# Engineering a nanobody against a Nitrospirota peroxiredoxin

The target was a peroxiredoxin from Nitrospirota, or possibly one domain of it: MPKPKFVIFAHNATYDKLHQVATLGMTAAAMGKEVIVVLLFWTIKKLADGRIDELDFPPEYAASADQVARLLKEKKVPKISEMFQDAKHVGSFRLIACSAGLEYMGVDGAAVEKNVDEVLGLPAILTLTADAETKLFI

The starting binder was a nanobody (VHH): QVQLQESGGGLVQPGGSLRLSCAASGSIFRIYPMGWYRQPPGKQREWVATIAKKGSTYYADSVKGRFAISRDNAKNTVYLQMNDLKPEDTAVYYCNAQRGGRDSWGQGTQVTVSS

Structure prediction before any mutation:
């Protein structure tokens, strides 16, 4: 009885983008979907550097960054890493790193591998995600 | 440098079975997905199967249910068990470490399925 797949291809790594990945993924998992988050490019770099929870914003919103960071702290908004773990508790949720990103971003492959559920190349990723009900690119 | 060496190719009758092996050098085997591609006569190289470090497996539609990829992490070796072979499975089979644009490849082993 396969759950409908909800796939997010996540390559933009600013906090606002990762927050969207986490909240959409957690909600889809709670709705009974098989959520697959494919990390690409900048999200792999941020993860490998130990910065997944960093509050960084696009340059055009720099003037608001300090205010938003303070509000997130005051409201006790969970960290991105905590939201990913919560998503795994509410349902089916997996983080998959694309192996090409390990090459392009010059990162420690072991650090990436231990912080994701799988490292896969594109043939396997495209096969895994081919029948997804939903595919988002964030 | 990464070294990949395939073995186990040969001539087999339709409906038969064959098992390919690929010996891989250490650190690539532990980090990157390992897999098999094949190149049929006069055609482009095509993906066959992938196995992740943790053992999850993925297959091209043309081989699902007939081929099984496995790994022995202690021996840094990947296997491709090919059952119910058909003439269209005739190809040079390549072991591969899937590293994006910098994939590592073996030299290939010929599989011929013929009466």
């Amino acid at each position: 009885m396969p759950k409908p797949k909800f796939v997010i291809f996540a390559h933009n790594a600013t906090y606002d983008k990762l927050h969207q990945v986490a909240t959409l993924g957690m909600t889809a998992a709670a709705m009974g979907k098989e959520v697959i988050v494919v990390l690409l490019f900048w999200t792999i770099k941020k993860l490998a550097d130990g910065r997944i929870d960093e509050l960084d914003f696009p340059p055009e919103y720099a003037a608001s960054a300090d205010q938003v960071a303070r509000l997130l702290k005051e409201k006790k908004v969970p960290k991105i890493s905590e939201m990913f773990q919560d998503a795994k508790h509410v349902g089916s949720f997996r983080l998959i790193a694309c192996s090409a990103g390990l090459e392009y971003m010059g990162v420690d492959g072991a650090a990436v591998e231990k912080n994701v559920d799988e490292v896969l190349g594109l043939p396997a990723i495209l096969t895994l995600t081919a029948d997804a009900e939903t595919k988002l690119f964030i | 440098q990464v070294q990949l060496q395939e073995s186990g190719g040969g001539l087999v009758q339709p409906g038969g079975s064959l098992r390919l092996s690929c010996a891989a050098s250490g650190s690539i085997f532990r980090i990157y997905p390992m897999g098999w591609y094949r190149q049929p006569p006069g055609k482009q190289r095509e993906w066959v199967a992938t196995i992740a470090k943790k053992g999850s497996t993925y297959y091209a539609d043309s081989v699902k249910g007939r081929f099984a990829i496995s790994r022995d992490n202690a021996k840094n070796t990947v296997y491709l068990q090919m059952n119910d072979l058909k003439p269209e499975d005739t190809a040079v089979y390549y072991c591969n470490a899937q590293r994006g644009g910098r994939d590592s490849w073996g030299q290939g082993t010929q599989v011929t399925v013929s009466s």

Residues are numbered sequentially along each chain, not by an antibody scheme. Every structure and every verdict on binding came from a prediction of the interface, and none was measured.

The site combined a strand of the target, containing E118, V119 and L120, with neighbouring helices and loops. Target L120, P123, A124 and L128 offered a nonpolar surface, which binder P33, W47, T50 and Y58 covered. The site also held acidic groups: target E103 paired with binder R99 and R102, target E113 paired with binder K53, and target E118 accepted a hydrogen bond from binder S56. Each step changed the current lead, meaning the best binder design up to that point.

## Step 1: Y32L/S56T/Y58P

In CDR1, Y32 lay against target S99 and L102 and hydrogen-bonded to E103. In CDR2, S56 bonded to target E118, and Y58 covered target L120, A124 and L128. Engineered into the starting design, Y32L/S56T/Y58P loosened predicted binding and was dropped. The variant could not be placed reliably on the target, so lost aromatic packing was only a possible cause.

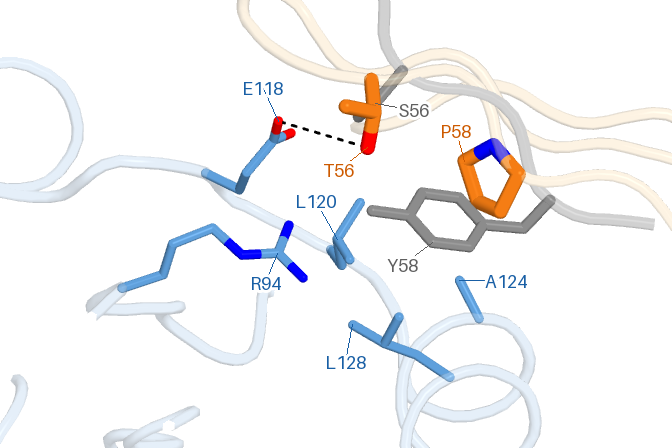
Y58P and S56T near target R94, E118, L120, A124 and L128, with old side chains gray, new ones orange and target residues blue. Here and below, any dashes link polar atoms that lie close in one sampled model; the text follows the consensus of the predictions, so the two can differ.

## Step 2: K53D

K53, in CDR2, formed a salt bridge with target E113. Reversing its charge with K53D appeared to help predicted binding, and the variant became the current lead.

D53 sat close to the like charge of target E113, but it packed against E113, E118 and V119 and hydrogen-bonded to the V119 backbone. Binder K54 gave up its bond to the target D117 backbone and took over the salt bridge with E113. The short aspartate probably suited the strand, while the adjacent lysine offset the repulsion.

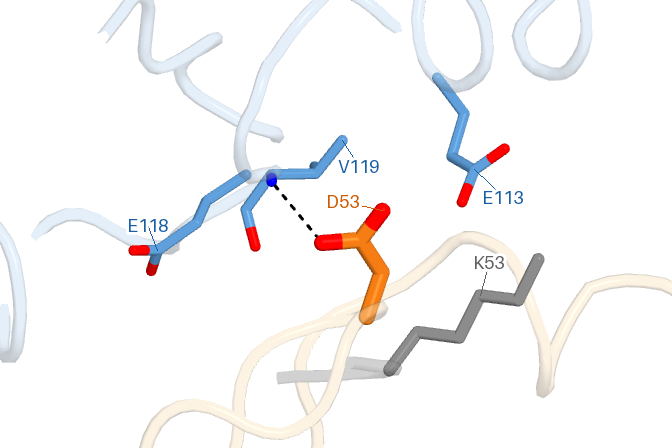
K53D beside target E113, E118 and V119.

## Step 3: Y58I/Y59L/G100L

Y58 hydrogen-bonded to target E118 and covered the nonpolar patch. Y59 only grazed target T127, as did CDR3 residue G100 with target S99, A100 and Y104. In predicted binding, Y58I/Y59L/G100L fell far short of the current lead. No dependable complex emerged, though Y58 had the most contacts to lose.

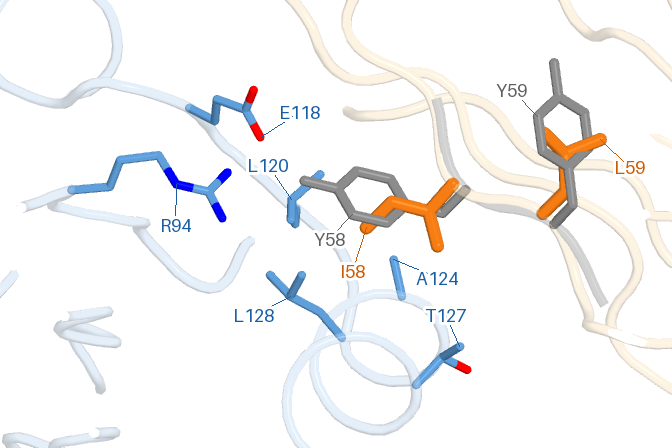
Y58I and Y59L near target E118, L120, A124, T127 and L128.

## Step 4: D53F/R99E/G101R

D53 bonded to the target V119 backbone, R99 paired with target E103, and the G101 backbone bonded to target Y104. Against the current lead, D53F/R99E/G101R was predicted to make a poorer binder. Its placement was uncertain. E99 may have repelled target E103, and phenylalanine has no side-chain group to replace the aspartate's hydrogen bond.

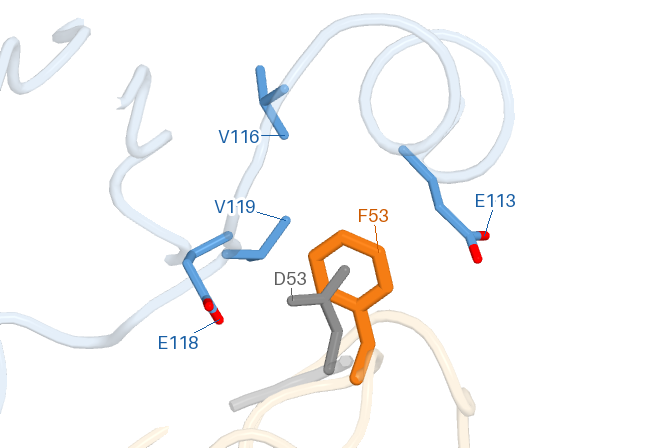
D53F beside target E113, V116, E118 and V119.

## Step 5: I31M/K54N/G100W

I31, in CDR1, rested on target G109 and E113. K54 bonded to the backbones of target E113 and V116 and paired with the E113 charge, while G100 made only glancing contact. What followed from I31M/K54N/G100W was a large predicted impairment, with no clear binding geometry. Removing the positive charge beside binder D53, or crowding CDR3 with tryptophan, could have contributed.

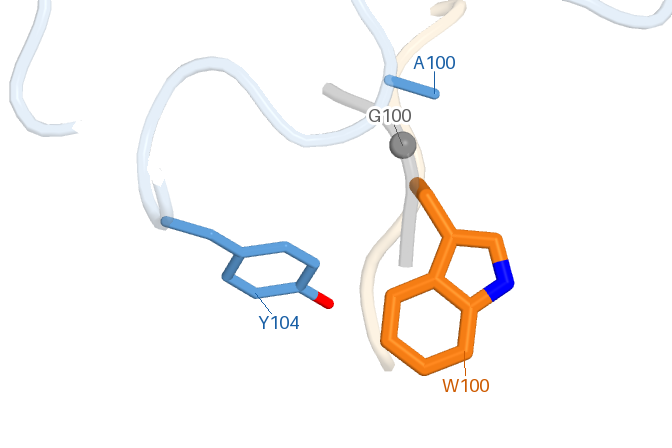
G100W near target A100 and Y104.

## Step 6: D53G/S56D/G100R

D53 and S56 held the target strand at V119 and E118, and G100 lay near target A100. Introduced into the current lead, D53G/S56D/G100R greatly weakened predicted binding. The model gave no trustworthy contacts, but the changes plausibly removed one anchor on the strand and set an acid against target E118.

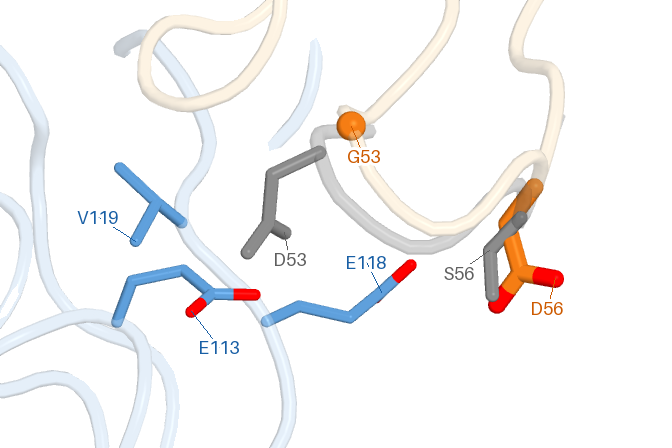
D53G and S56D near target E113, E118 and V119.

## Step 7: I31R

I31, which packed against target G109 and E113, was next changed alone. I31R seemed to hurt predicted binding. Arginine might have been expected to pair with target E113, but the variant found no reliable position. A nearby opposite charge was evidently not enough in this background.

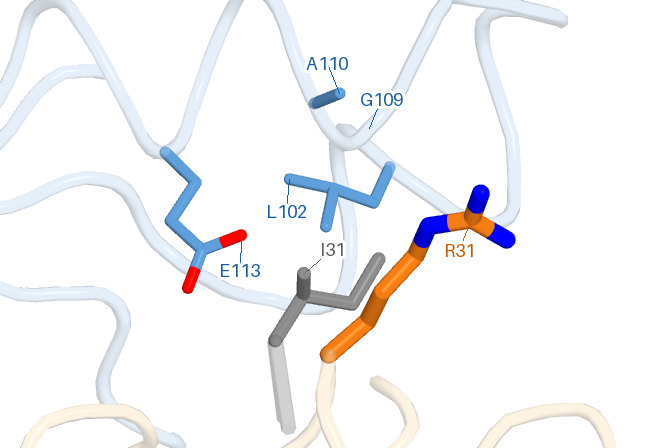
I31R near target L102, G109, A110 and E113.

## Step 8: Y58N

Y58 both bonded to target E118 and lay across L120, A124 and L128. The Y58N variant's computed binding greatly underperformed that of the current lead, and its orientation was unresolved. This single change showed that the position mattered. Asparagine can form hydrogen bonds, but it probably lacked the reach and broad nonpolar face of tyrosine.

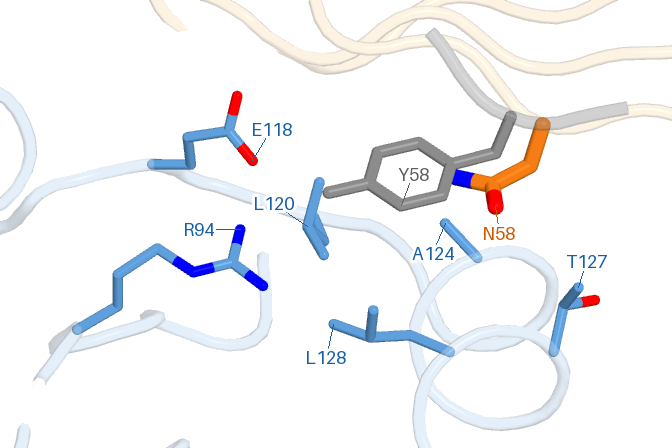
Y58N near target R94, E118, L120, A124 and L128.

## Step 9: S56L/Y59N/G101A

S56 bonded to target E118, Y59 brushed target T127, and the G101 backbone bonded to target Y104. Compared with the current lead, S56L/Y59N/G101A was predicted to bind less well. No firm structure was available to explain this. Leucine could not keep the serine's hydrogen bond, and alanine may have restricted the CDR3 backbone.

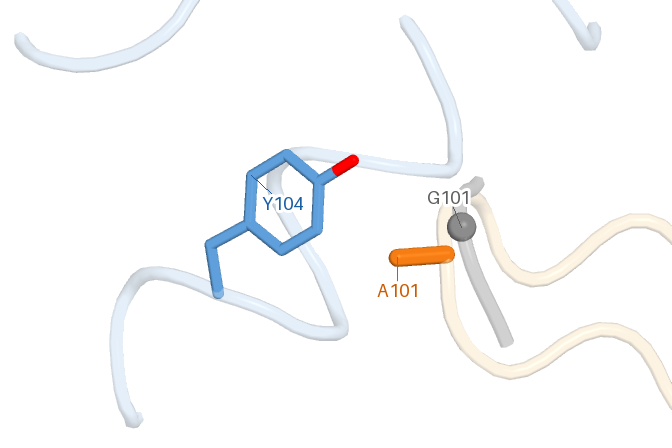
G101A beside target Y104.

## Step 10: I31E

I31E put an acid in place of the isoleucine that touched target G109 and E113. A large impairment of predicted binding followed. Repulsion from target E113 was a reasonable inference, although the complex was too uncertain to show it.

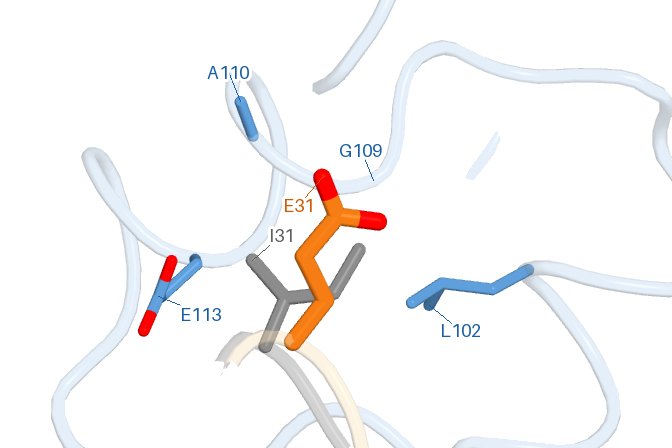
I31E near target L102, G109, A110 and E113.

## Step 11: Y32F/T50G/Q98E

Y32 packed against target S99, L102 and E103 and hydrogen-bonded to E103. T50, in CDR2, touched target A124, and Q98, in CDR3, bonded through its backbone to target S99. Engineered into the current lead, Y32F/T50G/Q98E greatly tightened predicted binding, and all three changes were carried forward with K53D.

E98 kept the backbone bond and added packing against target G121 and P123. F32 only brushed target L102, and G50 made no lasting contact. Elsewhere, framework W47 reached target A124, D53 gained a backbone-to-backbone bond with target V119, and K54 lost its salt bridge. Trimming two side chains may have let the binder settle closer, but no single change could be credited.

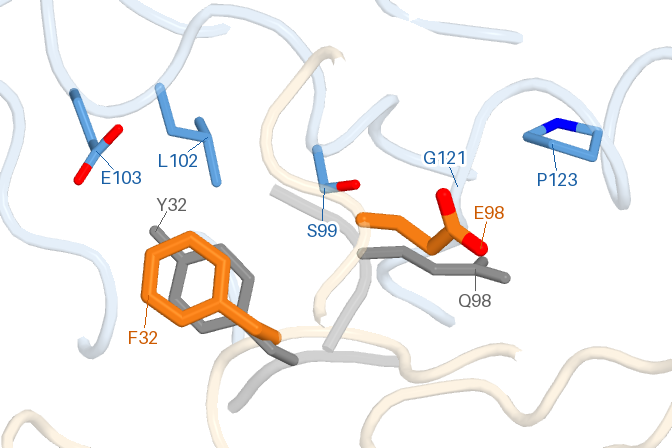
Q98E and Y32F near target S99, L102, E103, G121 and P123.

## Step 12: I31L/D53F/S56D

In the new lead, I31 touched target G109, D53 gripped target V119, and S56 bonded to target E118. I31L/D53F/S56D appeared to hurt predicted binding severely.

L31 scarcely reached target G109, and F53 leaned on target E113 without the bonds to V119. D56 faced the like charge of target E118, which also lost its bond to binder Y58. Although binder K54 gained contacts with E118, disrupted bonding along the strand probably outweighed them.

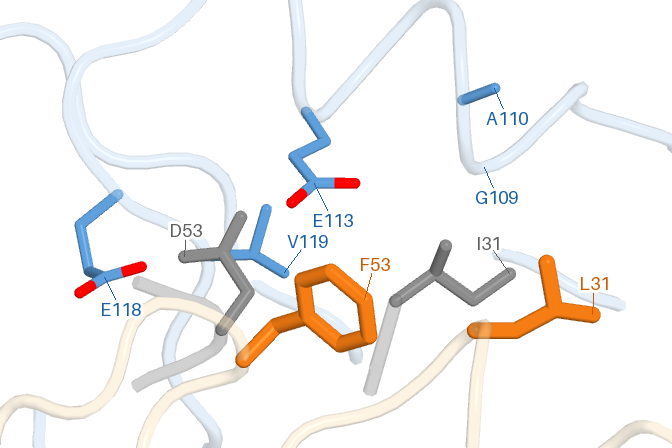
D53F and I31L near target G109, A110, E113, E118 and V119.

## Step 13: P33G

P33, in CDR1, nestled among target S99, V119, L120 and G121. The P33G variant's modelled binding fell far below that of the current lead. G33 only skimmed target S99, V119 and G121 and no longer met L120. The proline ring probably filled this space and may also have stiffened the loop, neither of which glycine could do.

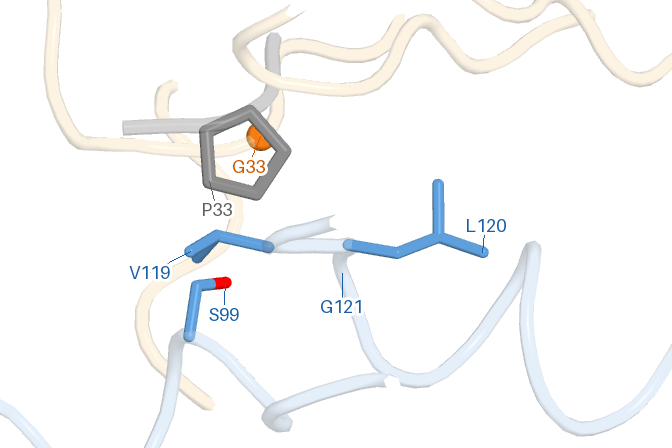
P33G among target S99, V119, L120 and G121.

## Step 14: A52E/D53P/Y58R

Within CDR2, A52 touched target E118, D53 bonded to target V119, and Y58 spanned target E118 and the nonpolar patch. Against the current lead, A52E/D53P/Y58R was predicted to give a far poorer binder, for which no convincing complex was found. Each change had a plausible cost: glutamate brought charge toward an acid, proline lacked both the backbone NH and the carboxylate, and arginine replaced an aromatic face.

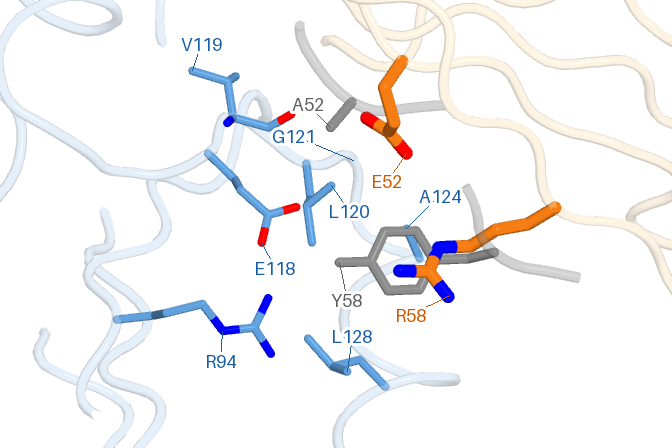
Y58R and A52E near target R94, E118, V119, L120, A124 and L128.

## Step 15: I31R/S56Q/Y59R

I31 rested on target G109, S56 bonded to target E118, and Y59 grazed target T127. The predicted result of I31R/S56Q/Y59R was enhanced binding, and the variant became the current lead.

R31 formed a salt bridge with target E113. The longer Q56 reached the target D117 backbone and packed against E118, while R59 remained peripheral. I31R alone had been unfavorable in step 7, so either its companions compensated for it or the background mattered. One possibility was that target E113, no longer paired with binder K54 after step 11, had become available to arginine.

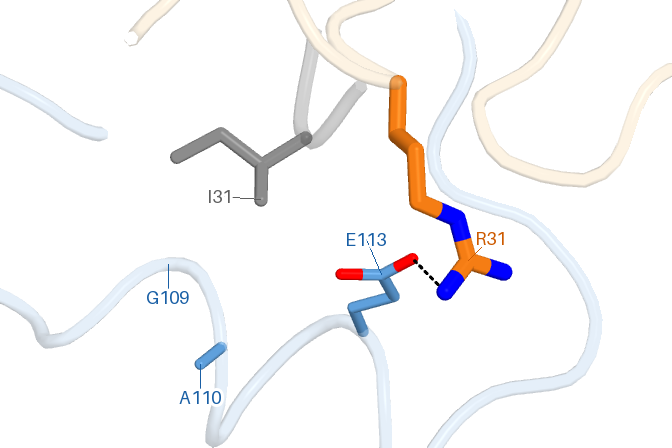
I31R beside target G109, A110 and E113.

## Step 16: R31S/D53G/Q56K

R31 paired with target E113, D53 packed and bonded at target V119, and Q56 bonded to the target D117 backbone. Built into the current lead, R31S/D53G/Q56K greatly loosened predicted binding.

S31 lost the salt bridge, and G53 kept only the backbone-to-backbone bond with target V119. K56 still touched target E118, but it lost the D117 bond and lay near the like charge of target R94. These losses probably acted together.

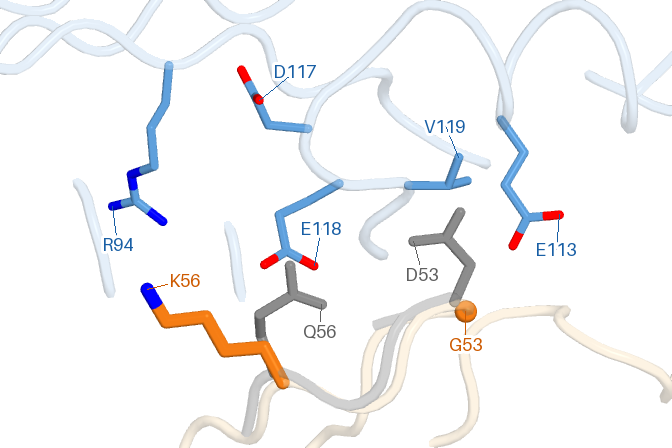
D53G and Q56K near target R94, E113, D117, E118 and V119.

## Step 17: P33L/E98D/G100E

P33 packed against target S99, V119 and L120. E98 bonded to target S99 and lay against G121 and P123, while G100 brushed target A100. P33L/E98D/G100E seemed to do great harm to predicted binding and was dropped. With no reliable placement, the cause remained open. Leucine may have fitted the proline's space poorly, and aspartate may have been too short to pack as glutamate had.

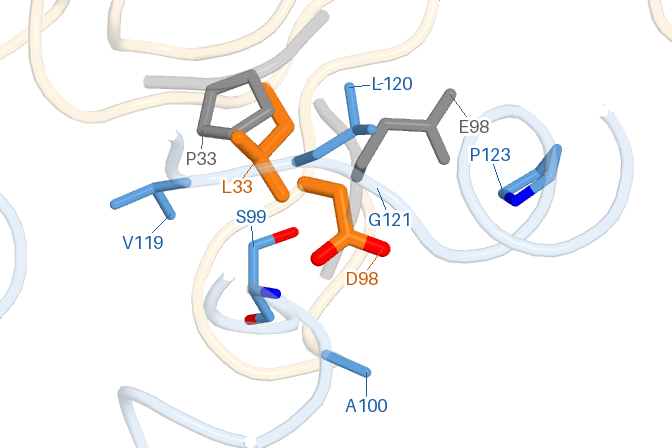
P33L and E98D, laid onto the earlier design's pose, near target S99, A100, V119, L120, G121 and P123.

## The final design: I31R/Y32F/T50G/K53D/S56Q/Y59R/Q98E

The best design overall came from step 15 and included the changes from steps 2 and 11. Its interface was modelled with confidence, and its predicted binding was far better than that of the starting nanobody.

Its sequence was: QVQLQESGGGLVQPGGSLRLSCAASGSIFRRFPMGWYRQPPGKQREWVAGIADKGQTYRADSVKGRFAISRDNAKNTVYLQMNDLKPEDTAVYYCNAERGGRDSWGQGTQVTVSS

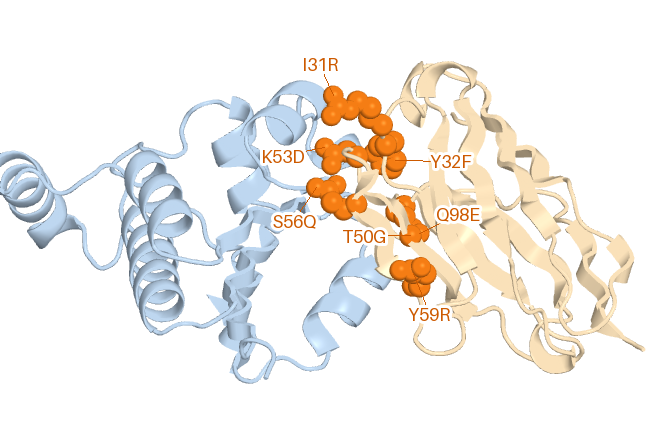
The final complex, with the target pale blue, the binder pale orange and side chains that differ from the start as orange spheres.

## What the target wants from a binder

The predictions favored close packing around target L120, with proline at binder position 33 and tyrosine at 58. In the final model, that tyrosine also hydrogen-bonded to target R94 and E118. Binder W47 and E98 extended the packing over target P123, with E98 favored as a set with F32 and G50.

Along the target strand, they favored hydrogen bonds to the backbone: binder D53 to target V119, binder K54 to target V116, and binder Q56 to target D117. Arginines met the nearby acids, with binder R99 and R102 at target E103 and binder R31 at target E113, although R31 was favored only in combination with other changes.

The clearest things to avoid in the binder, each predicted to be very costly alone, were glycine at 33, asparagine at 58 and glutamate at 31. Combinations that replaced D53, put either charge at 56 or enlarged G100 also lost predicted binding every time, though those effects were never isolated. Overall, the predictions favored a snug fit and backbone hydrogen bonds over simple charge matching.